Scientist: A phenylalanine stands out on one strand of our target, the integrase DNA-binding domain-containing protein from Candidatus Competibacteraceae. We start with a 92-residue minibinder against that face.

Target sequence: MALTDSAIKSFRNSTPSTVKLADEKGLFLLITASGAKLWRARYRFANREQLLALGAYPGVSLEEARLRRDEIRRQAAAVIDRLPIEALTCQQ

Starting binder: QEAYYKLSPEEKKKLFAKFEEMLKKAKNGSPSERFSVLFSIIIQAAAAGITKKELKEYAKNPSIKKLLEAYKDDKENFYAEFLDKIDDMEDQ

In silico complex, binder last:
């Protein structure tokens, strides 16, 4: 389910633990006990899921966070294409 | 069999020199360009088998730290963001 600015603005974390609000395609917002709102994105790289910080809301808007999420997915795919063949099996 | 390319010490030196050049070129870039460069360094380091610890030590090098702190659009602390992005790399 995709996030909206309305949902982000209205959310109040009244717990002592960090809460996660999910967007799409691996993007989510962490809301800490202190109220900080921190963007994270999941991406797959070389058979593993990775996490990356994208910045803090509202300085990084929802729209910008989505653009950064798309950029990391594009770059991760591009780097994979450049892995050397010798890391795979080479039979003589 | 490892999925990532392993670099010789000489190849690592060349790659870190490439990273420094990328940071210099982004010095006067927009916040989005700087994000893209920082992520590009992280994903290339991961592909090359550079550990989280090695990349953190690189970022903390006084000359590199000075480069990151010289980014002039100061609503974001890019040195701190780079360290945070490195910390968010999954330890493998």

Colleague: All structures and binding effects here are computed, not measured, and may be mistaken. That residue is the target's Phe45, part of a hydrophobic surface with Tyr43, Leu52 and, on a neighboring helix, Ile72. The binder lays its second helix there. Each candidate makes changes to the best binder so far, the baseline.

Scientist: What does Y5F/F35V/A47L/D88S do?

Colleague: It is predicted to bind much worse. In the baseline, binder Phe35 on helix 2 rests against target Leu52, Leu54, Arg68 and Ile72, and valine would fill less of that space. Leucine adds bulk where binder Ala47 meets target Phe45. No reliable pose emerges, so the cause stays open.

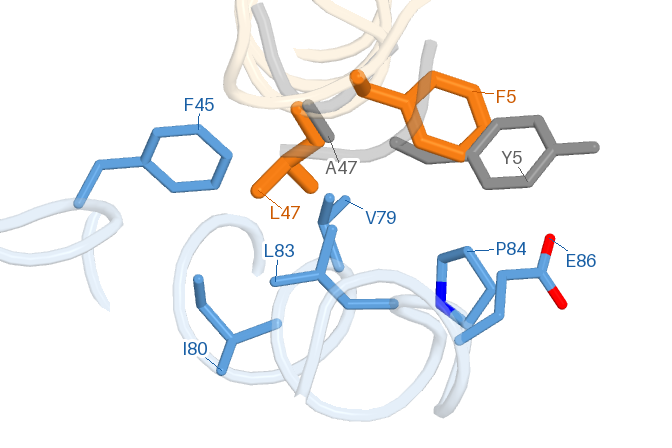
Y5F and A47L, laid onto the earlier pose near target Phe45 and Pro84, with old side chains gray, new ones orange and target residues blue. The close-ups each come from a single predicted structure, whose polar contacts are dashed; the text counts only contacts that most of the models share.

Scientist: And F35W/I43T?

Colleague: That is expected to hurt badly too. Binder Ile43 sits among target Tyr43, Phe45, Ala76 and Val79, plausibly poor surroundings for threonine's hydroxyl. Tryptophan also enlarges position 35, and the complex cannot be modelled with confidence.

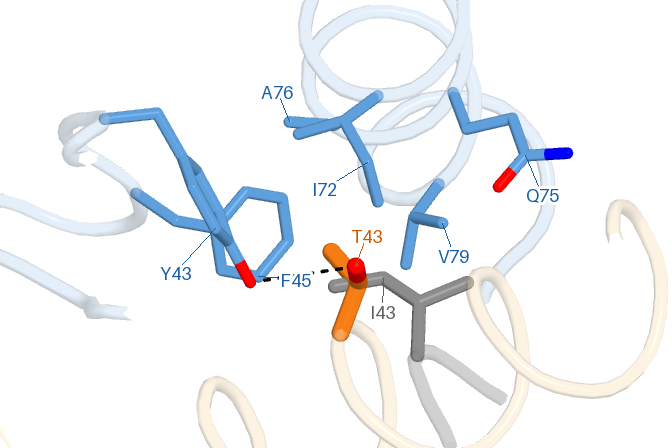
I43T beside target Tyr43, Phe45, Ala76 and Val79.

Scientist: What about F35W/D84E?

Colleague: The pair is predicted to diminish binding, again leaving the pose uncertain. Binder Asp84, on helix 5, has no lasting target contact, and glutamate keeps its charge. I therefore suspect the larger ring at 35, though it isn't tested alone.

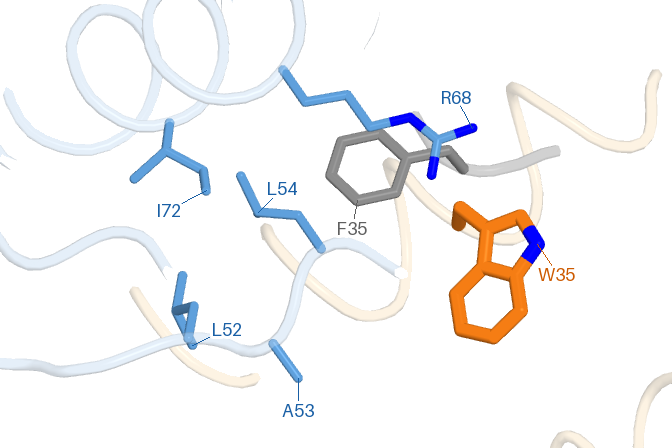
F35W near target Leu52, Leu54, Arg68 and Ile72.

Scientist: How does Y4V/F39W/I42S/M89R fare?

Colleague: It is expected to be a far weaker binder, with no dependable placement. Binder Tyr4, in the opening loop, leans on target Phe45 and Ala46, while binder Phe39 lies against target Tyr43, Leu52, Ile72 and Gln75. Valine may lose the first contact and tryptophan crowd the second.

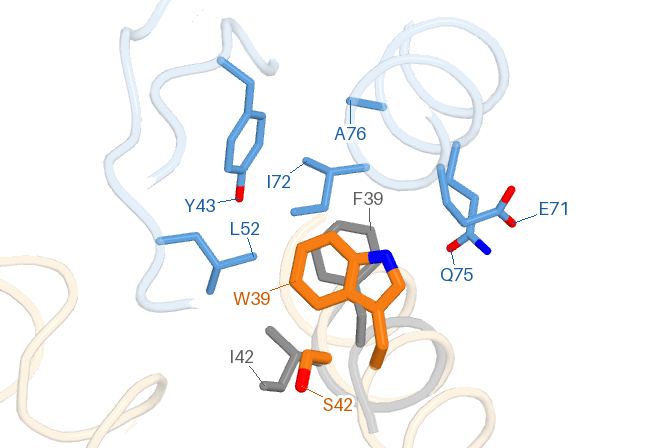
F39W and I42S near target Tyr43, Leu52 and Ile72.

Scientist: Suppose we make F35R/A46S/E76A/D88E.

Colleague: The prediction is strongly deleterious. Arginine brings positive charge to a greasy patch beside target Arg68, and alanine removes binder Glu76's salt bridge to that same residue. Serine adds polarity next to target Phe45. Without a trustworthy pose, I can't separate these effects.

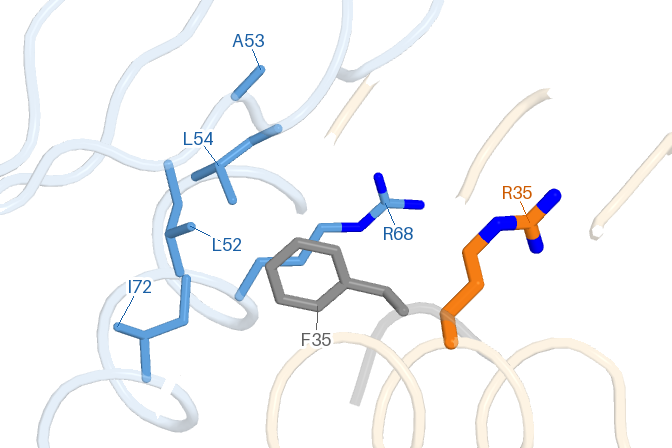
F35R beside target Leu54, Arg68 and Ile72.

Scientist: Where does F39H/I43L/Q44N/E76Q land?

Colleague: Predicted binding is far worse, and the binder has no clear placement. Histidine makes position 39 more polar against target Leu52 and Ile72, which could be costly. Glutamine neutralizes the salt-bridging Glu76 of the binder, whereas leucine keeps position 43 hydrophobic.

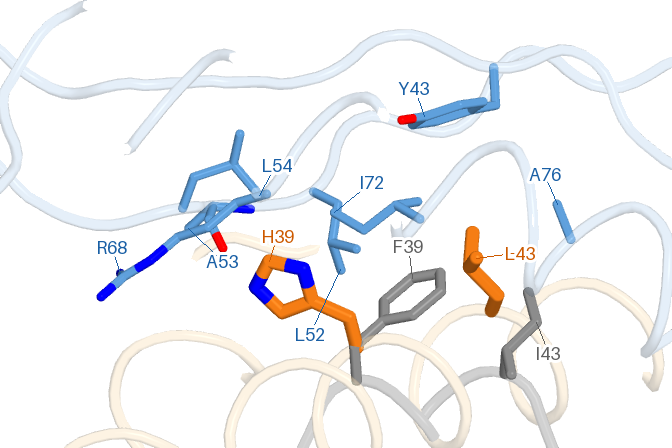
F39H and I43L near target Tyr43, Leu52 and Ile72.

Scientist: And E2I/I43M/A47W/E76Y?

Colleague: Those changes are expected to hurt greatly. Tryptophan replaces a methyl group facing target Phe45, and methionine puts a flexible chain at neighboring position 43. Crowding is possible, but the salt bridge also goes, and there is no credible pose to inspect.

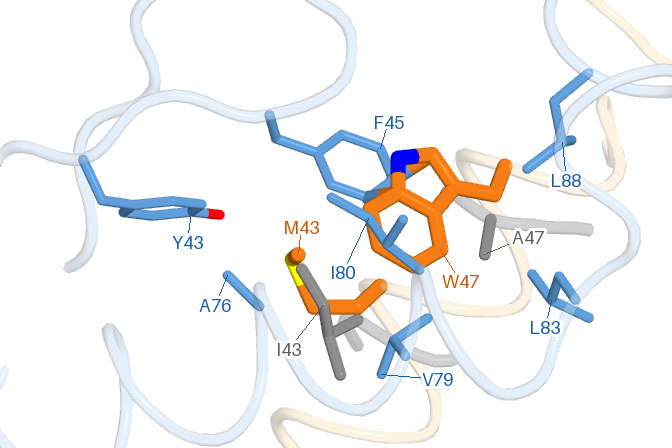
I43M and A47W near target Tyr43, Phe45 and Val79.

Scientist: What happens with E2Q/F39R/K85F/E90A?

Colleague: They are predicted to diminish binding sharply, leaving the complex unresolved. Arginine at 39 would press a charge against mostly nonpolar neighbors. Also replaced are binder Lys85, which touches target Leu52 from helix 5, and binder Glu90, which touches target Gln50.

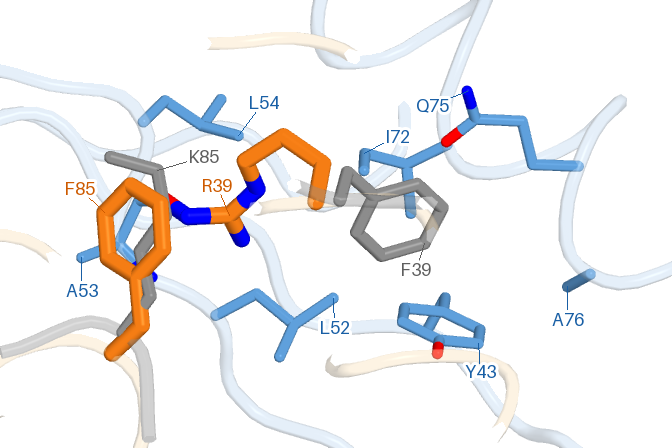
F39R and K85F near target Tyr43, Leu52 and Ala53.

Scientist: How about L7H/F39L/I43L/K85N?

Colleague: This candidate is predicted to bind better and becomes the baseline. The pose shifts. Binder Leu39 meets target Glu71, Ile72 and Gln75, and binder Leu43 meets target Tyr43 and Gln75. Binder Asn85 keeps the contact with target Leu52 and adds a hydrogen bond to the backbone of target Ala53, a natural job for an amide. Binder His7 stays clear of the target. The changes share the credit, and I43L's presence in an earlier weaker candidate suggests that context matters.

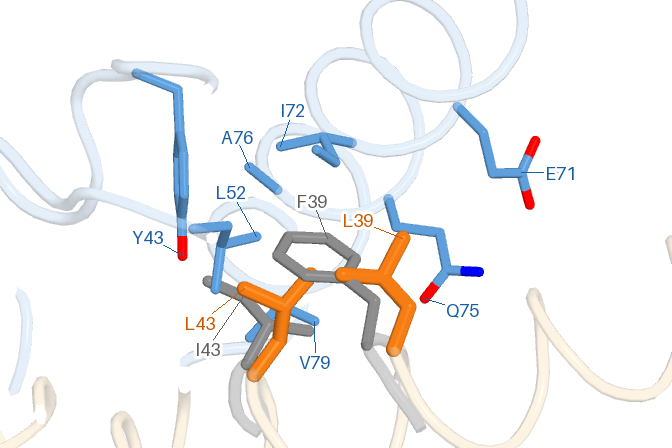
I43L and F39L beside target Tyr43, Glu71, Ile72 and Gln75.

Scientist: From there, what does L43I/F78T do?

Colleague: It is expected to hurt. Restoring isoleucine keeps the contacts with target Tyr43 and Gln75 and adds Val79. On helix 5, however, binder Phe78 rests on target Leu54, and the smaller threonine loses that contact. This may explain the drop, although the pose moves too.

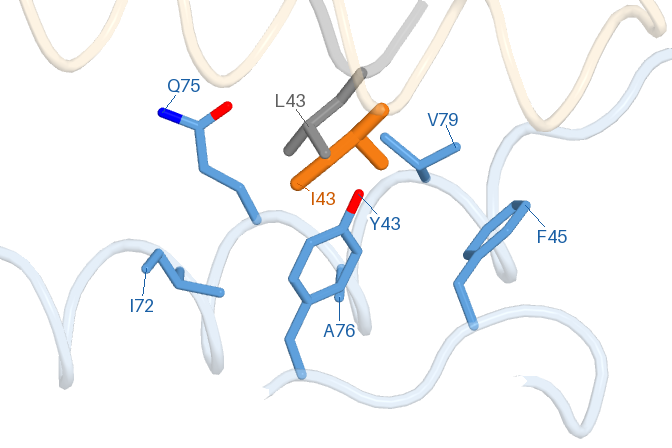
L43I beside target Tyr43, Gln75 and Val79.

Scientist: And D88N/Q92Y?

Colleague: The pair is predicted to be neutral, so the baseline stays. Binder Asn88, like the aspartate, only grazes the target strand around Leu51. The terminal Tyr92 of the binder just brushes target Phe45 and Gln50. Contacts gained and lost elsewhere as the pose shifts may cancel.

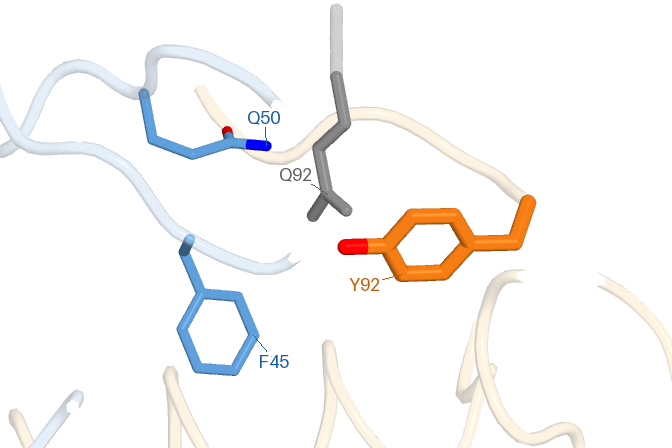
Q92Y near target Phe45 and Gln50, with the old binder laid onto the new pose.

Scientist: What of L39M/L43W/E81K/Q92N?

Colleague: Expect a much weaker binder, with no convincing pose. Both interface leucines go, and tryptophan may be too large beside target Tyr43. Lysine also reverses the charge of binder Glu81, which lies along target Ala53, Leu54 and Gly55.

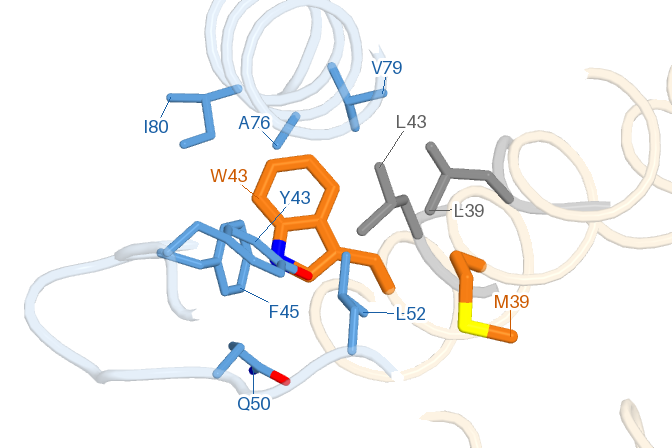
L43W and L39M near target Tyr43, Phe45 and Leu52.

Scientist: How does Q44I/D88Y come out?

Colleague: It is predicted to boost binding greatly and becomes the baseline. On helix 2, binder Gln44 only skims target Val79, whereas isoleucine nestles against Ala76, Val79 and Ile80, matching a nonpolar side chain to a nonpolar surface. On helix 5, binder Tyr88 rests on target Ala53. The pose shifts, bringing binder Leu15 onto target Leu83 and binder Leu39 onto target Leu52.

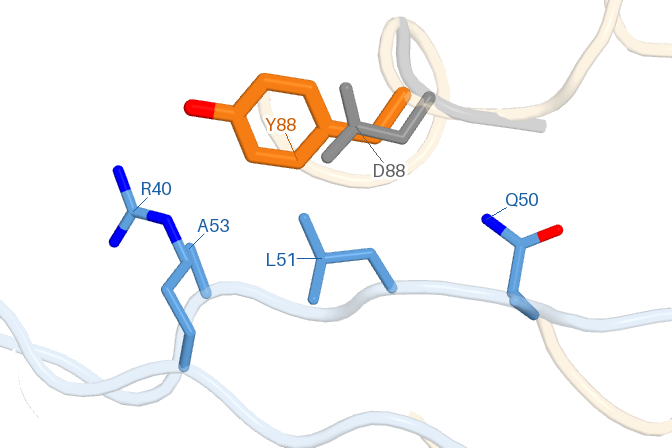
D88Y near target Arg40, Gln50, Leu51 and Ala53.

Scientist: What does Y5F/F35W do to that baseline?

Colleague: The predicted effect is strongly deleterious. Binder Phe5 touches target Leu83 just as tyrosine does. Binder Trp35 keeps target Leu54, Arg68 and Ile72 and reaches Glu71. But the binder moves, and its Leu15 leaves target Leu83. Perhaps the larger ring disturbs the fit, a cost that binder Ser36's new hydrogen bonds don't repay.

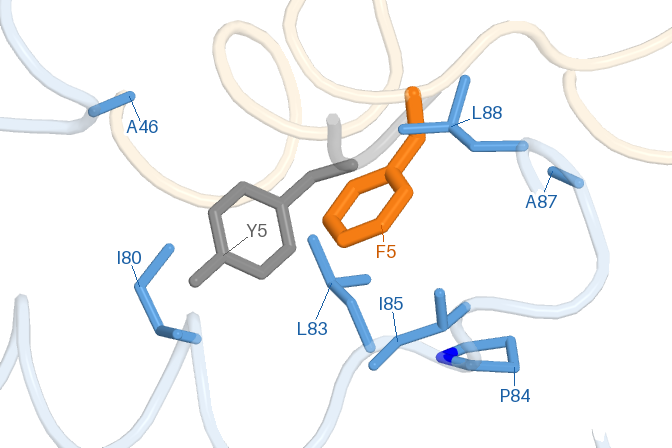
Y5F near target Ile80, Leu83 and Pro84.

Scientist: And E2L/E76A?

Colleague: Binding is predicted to be about the same, and the baseline stands. Binder Glu2 loses only a faint touch on target Cys90. More instructively, binder Glu76 loses its salt bridge to target Arg68, so that loop contact seems dispensable here.

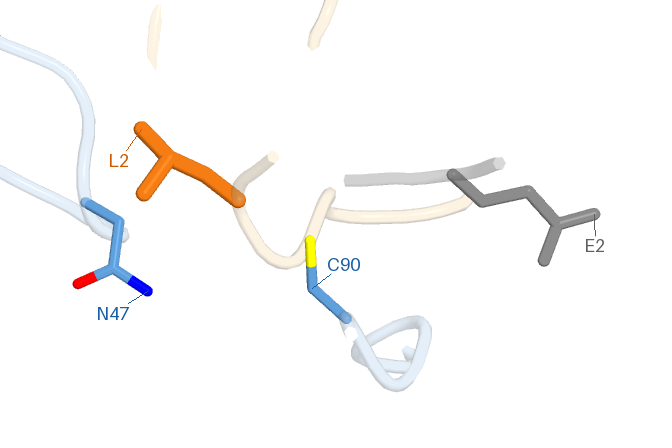
E2L near target Asn47 and Cys90, with the old binder laid onto the new pose.

Scientist: What about Y5F/Y88S?

Colleague: It is expected to make little difference, so neither change is kept. Binder positions 5 and 88 lose their contacts with target Leu83 and Ala53, while new ones form with target Gln50. That hints that Ile44 matters more than Tyr88, and that F35W is the costly partner in Y5F/F35W, though neither point is isolated.

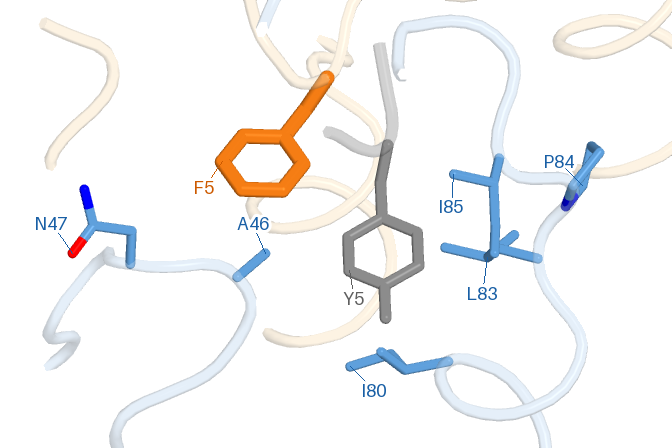
Y5F near target Ala46, Leu83 and Pro84.

Scientist: Which design is best overall?

Colleague: The one carrying L7H/F39L/I43L/Q44I/K85N/D88Y. It is predicted to bind far better than the start, with a confidently modelled interface.

Final binder: QEAYYKHSPEEKKKLFAKFEEMLKKAKNGSPSERFSVLLSIILIAAAAGITKKELKEYAKNPSIKKLLEAYKDDKENFYAEFLDNIDYMEDQ

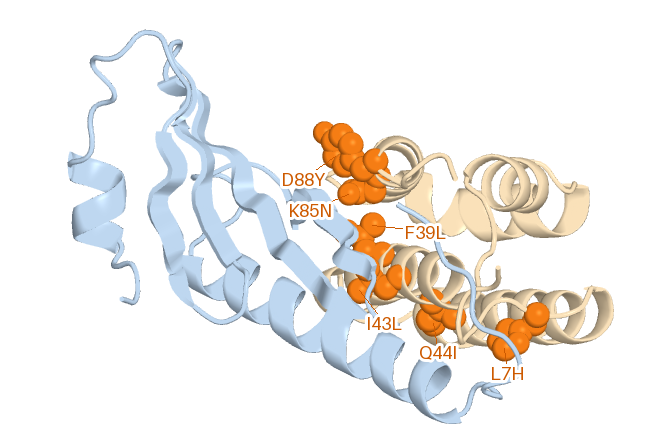
The whole final complex, with the target pale blue, the binder pale orange and side chains that differ from the start as orange spheres.

Scientist: So what does this target want from a binder?

Colleague: The predictions favor a helix with medium-sized hydrophobic side chains. Keep binder Phe35 against target Leu54, Arg68 and Ile72, since every candidate replacing it is predicted to bind worse. Binder Leu39 covers target Leu52 and Ile72, and binder Leu43 fits among target Tyr43, Phe45, Leu52 and Ala76. Binder Ile44 extends the patch to target Val79 and Ile80. From helix 5, the favored design offers Asn85's amide to the backbone of target Ala53.

Binder positions 2, 5, 76 and 88 look more forgiving. The predictions discourage tryptophan at 35, 39, 43 or 47, polar or charged side chains at 35, 39 or 43, and possibly shrinking binder Phe78. Those warnings all come from combined changes, so they are firmer as a pattern than for any single residue.